# Mutating a nanobody against glutathione S-transferase 1-like

The target is glutathione S-transferase 1-like, from Ditrysia: MGAGGSKTVITSTLKHCTLWKADRCPACRAVMMALDAMNLSITEIDINMDKGEHRTPEMAVMNPIQTLPIFKDRELVLCDSHAINTYLASRYNNCGQLLPVDPGGRAIVDQLLHFNSGVLCPLYRSAAYPIMHENCNFVMPQQVSGIQSAYSDLECMLVGRTWLGGSWPTLADISIAATVSTLHILVPIDKSKYPRLSSWLYRMSEELFYITANKKGLGEFSRRIDSGCVCDEKEFKCPRTSIGRRLGAVTSETENK

The starting nanobody, numbered sequentially along its chain: QVQLQESGGGLVQAGGSLRLSCTYSGQIPKNSLIGWFRQAPGKERETVATIPLGISGSQYADAVKGRFTISRDNAKDTVYLEMNSLKPEDTAVYYCASTSGGYDPKDFTNWGQGTQVTVSS

This is the structural model for those sequences.
Amino acid sequence: MGAGGSKTVITSTLKHCTLWKADRCPACRAVMMALDAMNLSITEIDINMDKGEHRTPEMAVMNPIQTLPIFKDRELVLCDSHAINTYLASRYNNCGQLLPVDPGGRAIVDQLLHFNSGVLCPLYRSAAYPIMHENCNFVMPQQVSGIQSAYSDLECMLVGRTWLGGSWPTLADISIAATVSTLHILVPIDKSKYPRLSSWLYRMSEELFYITANKKGLGEFSRRIDSGCVCDEKEFKCPRTSIGRRLGAVTSETENK
Amino acid sequence: QVQLQESGGGLVQAGGSLRLSCTYSGQIPKNSLIGWFRQAPGKERETVATIPLGISGSQYADAVKGRFTISRDNAKDTVYLEMNSLKPEDTAVYYCASTSGGYDPKDFTNWGQGTQVTVSS
């Protein structure tokens, strides 16, 4: 761990827990950020998705769907980042900061996590998969429109709010930031249209857990798609527009000012 | 074992300001929540403001919103309560407390000894 913090503050190590992950995967980074925010240290095993290591017979025994992340705590195996994070908060963190214990607060976080799983994650997968695996160098116009519509939804949810989940970041903020920061590389958030979302993402980027657990993987994701192009609604004419150059420029402003 | 020590209380005229400090020592989990509480004579202890140590954000009781600010300096192991526009009804013993197991007042298990704040009219 770096310098600069209190020597009184300590980290808890969970020797029975293992996370199989890839840093460029936003669902994996959501777990990694949650672990850091919850002050938990566990064994993390890097999986090379380009080599198909997530699809070996050994991995399929733990997760028949062959997705990452995969988490194990003794006999318990979990394969969904939201399930992993809510388990970790309930089992090992047991405070109301990241996952409220009151039913109303819990329901607010749950509904936001469902928005991430049901709306944001599918948009990410649809936009990113062709670029990473099918020699596509642009985001399809329908996908651009869908992503921008989701940005508009989040902009509305942030009216009168500093954080999506309450008085401080919750598991919902963490998971959505992992997904939205990745979507931002593909379809940049227009500050003039989405000022609250843009400000929220900037605030999340200043959190220690984000710096520790999200920034490196975002860089890896950006490099992986660097040869592609960004396709917006107005310029869907050339599939060979360079998506990577435009996405790379955005990341250098958010890293440190 | 976390130990908490308040300082900065005193007598102040209505409309005035005070800054309370809560220094913590021992080993405290990063995911801990520090709170300021107050108890006026003959009344129950009430939450004033809370702040997590490991993430941003803070929470305030309605009676103090806009007048009080909670902040932290993790390098100094200290949490502050800036109290502005003080009113006589703010008169109380102010306590600092911590929890890592929930944030209802009953979940705060480590308490300081308290510091008196008196606001004269």

All structures and binding effects described here are predicted by computation, not measured in experiments.

1. The first variant carries I55Q in the nanobody's CDR2 loop, where Ile55 rests against the target's Trp168 and Phe209. The result is a large predicted loss in binding, and the starting design remains the parent. No reliable binding pose emerges, perhaps because a polar amide is a poor substitute for hydrocarbon beside two aromatic rings.

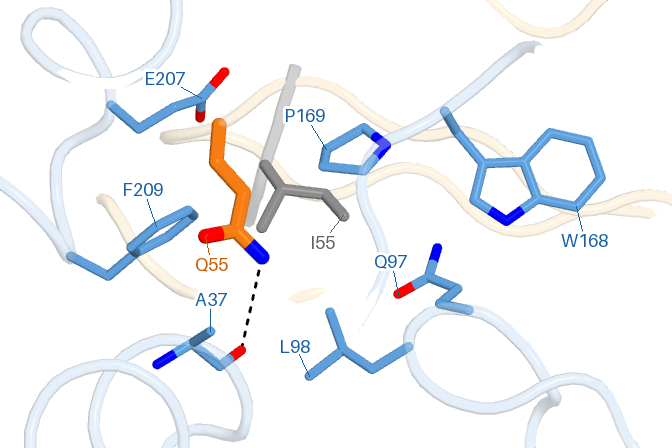
I55Q, with the old side chain in gray, the new one in orange, and target residues including Trp168 and Phe209 in blue. The close-ups each come from a single predicted structure, whose polar contacts are dashed; the text goes by what most predictions agree on, which may be fewer bonds.

2. I55A reduces the same isoleucine to a methyl group. This variant is predicted to bind far more weakly and is dropped. Its position on the target is uncertain, but alanine is probably too short to reach the aromatic rings, so nonpolar character alone seems insufficient.

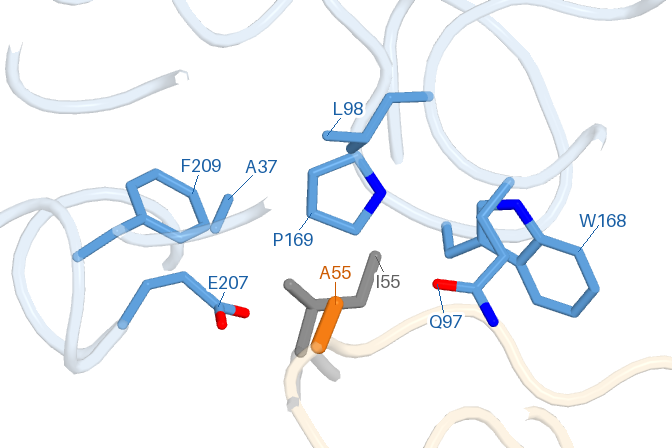
I55A, overlaid on the parent's pose, near target Trp168 and Phe209.

3. S56E changes the neighboring Ser56, which touches target Trp163 and hydrogen-bonds to target Glu207 through both backbone and side chain. A large predicted loss follows, so the parent stays. The variant finds no dependable pose; glutamate plausibly crowds the site and brings negative charge up against Glu207.

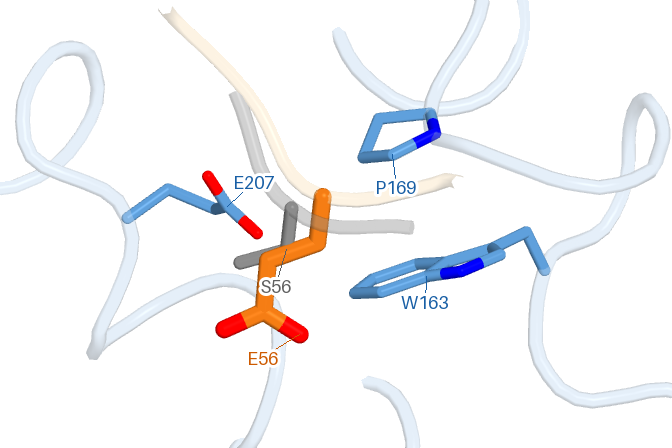
S56E, overlaid on the parent's pose, with target Trp163, Pro169 and Glu207.

4. S56D puts a shorter acid in place of that serine, beside target Trp163 and Glu207. Predicted binding is again much weaker, and serine is retained. No clear pose forms, which suggests that shortening the side chain does not relieve the conflict between like charges.

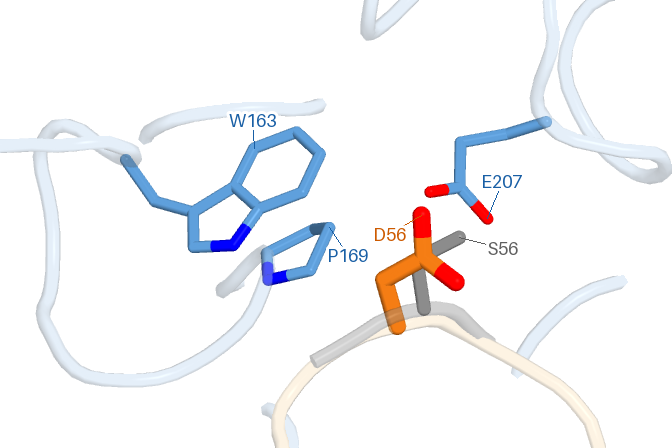
S56D, overlaid on the parent's pose, with target Trp163, Pro169 and Glu207.

5. This variant combines I28S, G57W, S58F and G101L. In CDR1, Ile28 pairs its backbone with target Thr8 and Ile10 and leans on Thr8 and Val9. Gly57 and Ser58 skim the target around Ser167 and Trp168, while Gly101 in CDR3 grazes target Asn94 and Cys95. The combination is predicted to bind more weakly and is set aside. Without a trustworthy pose, lost packing at position 28 and added bulk elsewhere both remain possible causes.

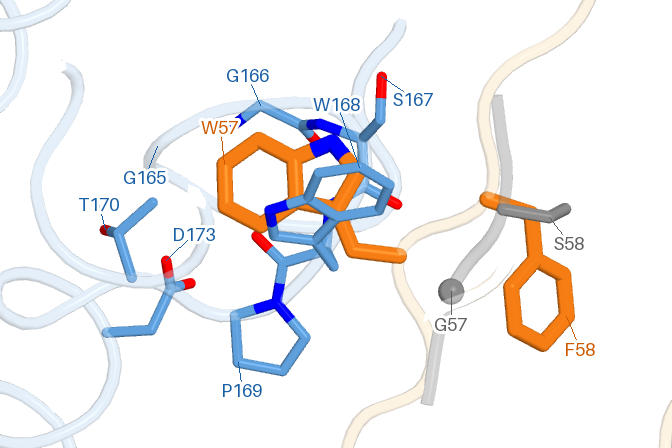
G57W and S58F, overlaid on the parent's pose, near target Ser167, Trp168 and Pro169.

6. G26N, Q27S, P52S and I55Y come together. The nanobody's Gly26 brushes target Thr8, and its Gln27 lies against target Ile10. Pro52 and Ile55 both meet target Trp168, with Ile55 also reaching Phe209. The predicted loss is large, leaving the parent unchanged. No convincing pose is found. Tyrosine may be too bulky or polar here, and removing proline may loosen CDR2, but these effects cannot be separated.

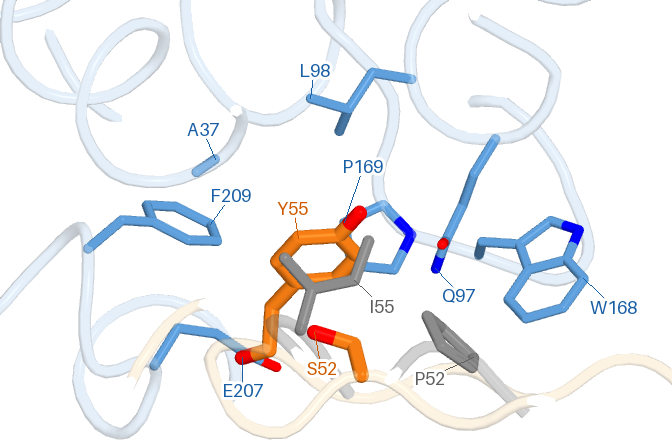
I55Y and P52S among target residues including Gln97, Trp168 and Phe209.

7. S32A removes a hydroxyl from CDR1, where the backbone of Ser32 hydrogen-bonds to target Gln97. It gives a predicted gain, and this variant becomes the parent. Ala32 makes no lasting target contact, but the pose shifts. The nanobody's Lys30 now packs against target Asp36, its Asn31 hydrogen-bonds to the backbone of target Met38, and its Pro52 meets target Gln97. Meanwhile, Ile28 loses its backbone bond to target Thr8 and its packing against Thr8 and Val9. The benefit therefore seems indirect, arising from how the loops settle.

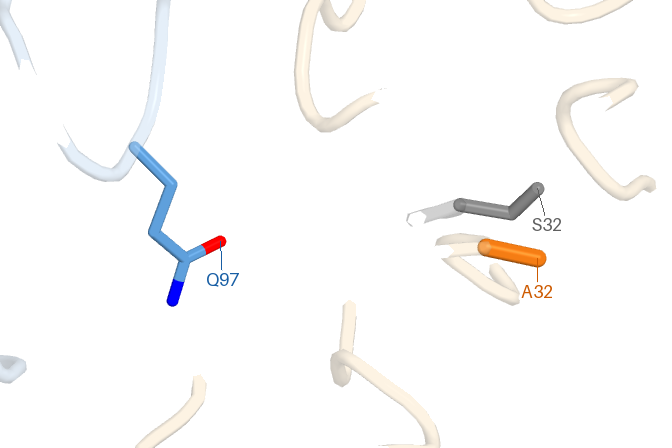
S32A beside target Gln97.

8. Next come L33G, I55N, S56T and D104F. In the new parent, Leu33 grazes target Gln97, Ile55 sits against target Gln97 and Phe209, and Ser56 keeps its earlier partners. Asp104 in CDR3 shares a backbone hydrogen bond with target Cys95. This variant is predicted to bind far more weakly and is discarded. It has no well-defined pose. A polar amide at position 55 echoes I55Q, although any of the other mutations could contribute.

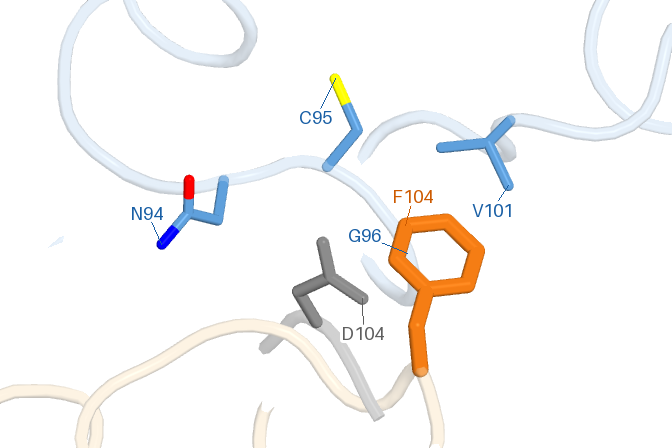
D104F, overlaid on the parent's pose, near target Asn94, Cys95 and Gly96.

9. I28V, P29Y, G54N and I55M alter CDR1 and CDR2. The parent's Ile28 and Gly54 have no persistent target contacts, its Pro29 lightly touches target Ile10 and Asn39, and its Ile55 meets target Gln97 and Phe209. The variant is predicted to bind more tightly, and all four mutations carry forward. Val28 contacts target Lys7 and pairs its backbone with target Thr8 and Ile10, while Tyr29 rests on that same Ile10. Asn54 hydrogen-bonds to the backbone of target Ala37, and Met55 nestles among target Leu98, Pro169 and Phe209. The unchanged Gly26 gains backbone bonds to target Ser6 and Thr8, though some contacts disappear, including the bond from Asp104 to target Cys95. Strand-like pairing and a flexible hydrophobic side chain plausibly both help, but no single mutation can take the credit.

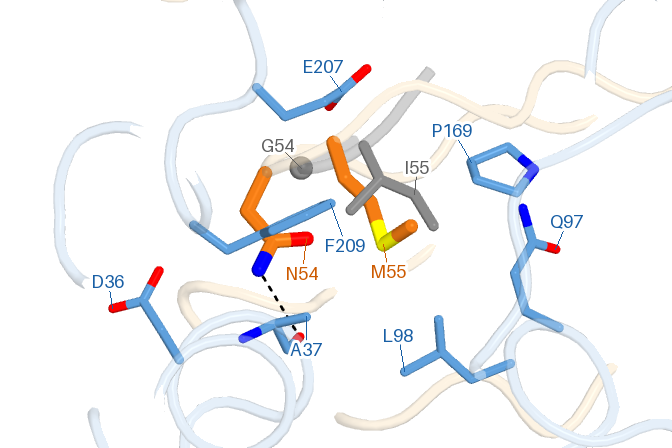
I55M and G54N with target residues including Ala37, Leu98, Pro169 and Phe209.

10. S56N places a neutral amide where the parent's Ser56 touches target Trp163 and Pro169 and hydrogen-bonds to Glu207. The outcome is a predicted loss, so serine stays. Asn56 keeps the Glu207 bonds and the Trp163 contact but packs against Glu207 instead of Pro169. Elsewhere, CDR2 gains contacts with target Ser167 and Trp168, while hydrogen bonds are lost from Lys30 to target Ile10 and from Gly57 and Gln59 to target Gln97. Even without a charge, a larger side chain seems to disturb the surrounding fit.

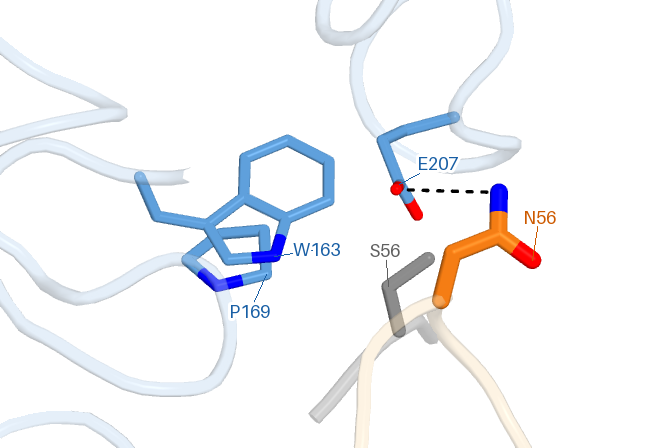
S56N with target Trp163, Pro169 and Glu207.

11. K30P accompanies G102D, Y103A and D104G in CDR3. Lys30 forms a salt bridge with target Asp36, a backbone bond with Ile10 and a contact with Asn39. Tyr103 hydrogen-bonds to the backbone of target Ala37 and lies against Gln97 and Leu98, while the nanobody's Gly102 and Asp104 only skim target Asn93. Together the mutations yield a predicted gain, making this variant the parent. Pro30 sits against target Val9 and Asn39, Ala103 has no stable contact, and Asp102 and Gly104 make only glancing ones. Proline may stiffen CDR1 in a useful shape, but with several interactions gone, the contacts do not explain the gain.

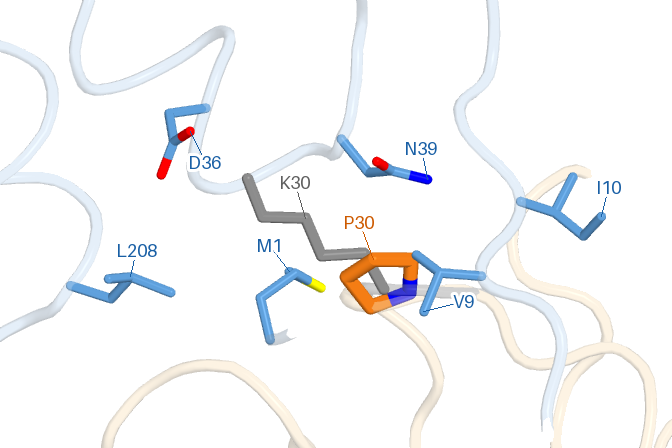
K30P near target residues including Val9, Ile10, Asp36 and Asn39.

12. This variant carries N54D, S56D, G101A and P105A. In the parent, Asn54 bonds to the backbone of target Ala37 and Ser56 to target Glu207, while Gly101 and Pro105 brush target Ser12 and Cys95, respectively. Predicted binding falls sharply, and none of the mutations is kept. No reliable pose remains. S56D is a likely contributor, given its effect alone, and Asp54 may add repulsion near target Asp36.

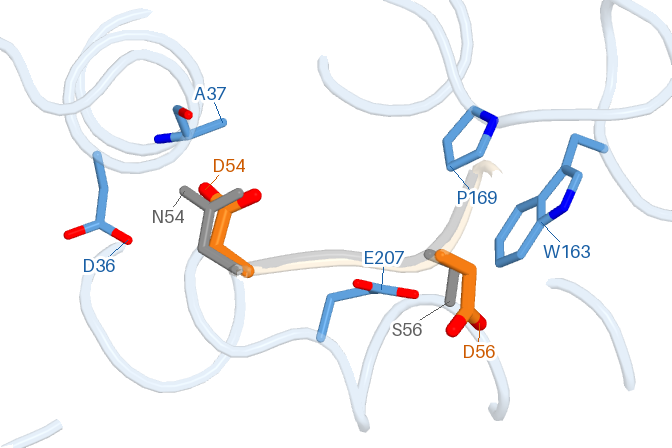
S56D and N54D, overlaid on the parent's pose, near target Asp36, Ala37, Trp163 and Glu207.

13. G26Q, N31L, S56I and A103T are tried together. The parent's Gly26 pairs with the backbone of target Ser6 and Thr8, its Asn31 hydrogen-bonds to target Met38 and Asn39, and its Ser56 bonds to target Glu207. Ala103 has no regular partner. With a large predicted loss, the variant is rejected. Its pose is unresolved, but leucine and isoleucine cannot make the side-chain hydrogen bonds of the residues they replace, which may account for part of the loss.

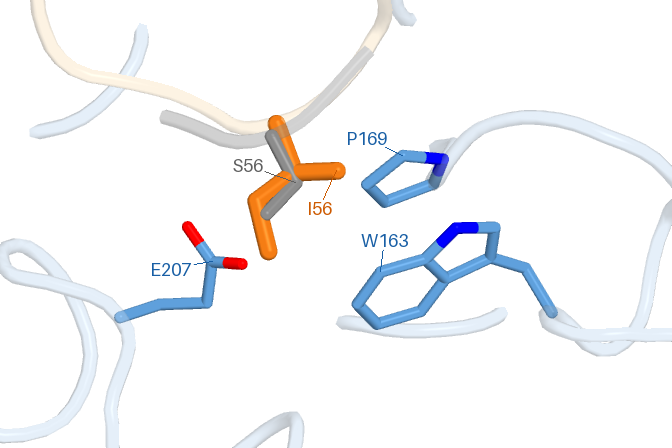
S56I, overlaid on the parent's pose, with target Trp163, Pro169 and Glu207.

14. M55K replaces the nanobody methionine that lies among target Leu98, Pro169 and Phe209. The variant is predicted to bind much more weakly, and the parent stands. No credible pose appears. Lysine is also long and flexible, but burying its charge in this hydrophobic patch is probably costly.

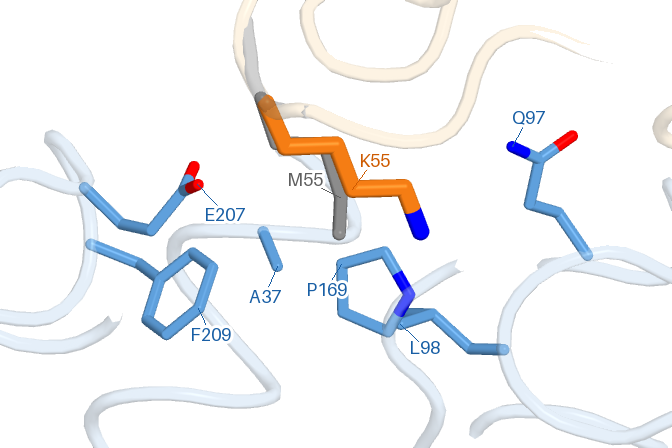
M55K, overlaid on the parent's pose, near target Leu98, Pro169 and Phe209.

The best design overall is variant 11, which is predicted to bind far more tightly than the starting nanobody and has a confidently modelled interface. It carries I28V, P29Y, K30P, S32A, G54N, I55M, G102D, Y103A and D104G.

Its sequence is: QVQLQESGGGLVQAGGSLRLSCTYSGQVYPNALIGWFRQAPGKERETVATIPLNMSGSQYADAVKGRFTISRDNAKDTVYLEMNSLKPEDTAVYYCASTSGDAGPKDFTNWGQGTQVTVSS

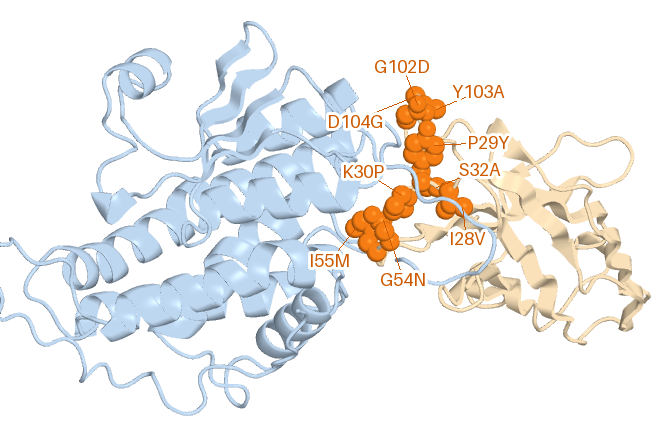
The final complex, with the target in pale blue, the nanobody in pale orange, and side chains that differ from the start as orange spheres.

Against this target, the predictions favor an interface carried by CDR1 and CDR2, with little direct contact from CDR3. In CDR1, Gly26 and Val28 pair their backbones with the target's Ser6, Thr8 and Ile10. The rings of Tyr29 and Pro30 pack against target Ile10 and Val9, respectively, and Asn31 offers an amide to target Met38 and Asn39. Alanine is favored over serine at position 32, the only gain traced to a single mutation.

In CDR2, the predictions favor a sizeable hydrophobic side chain at position 55, such as methionine against target Leu98, Pro169 and Phe209. On either side, a neutral Asn54 bonds to the backbone of target Ala37, and a small, polar Ser56 bonds to target Glu207. The substitutions to avoid are polar, charged or very short side chains at position 55, and acidic or larger ones at position 56.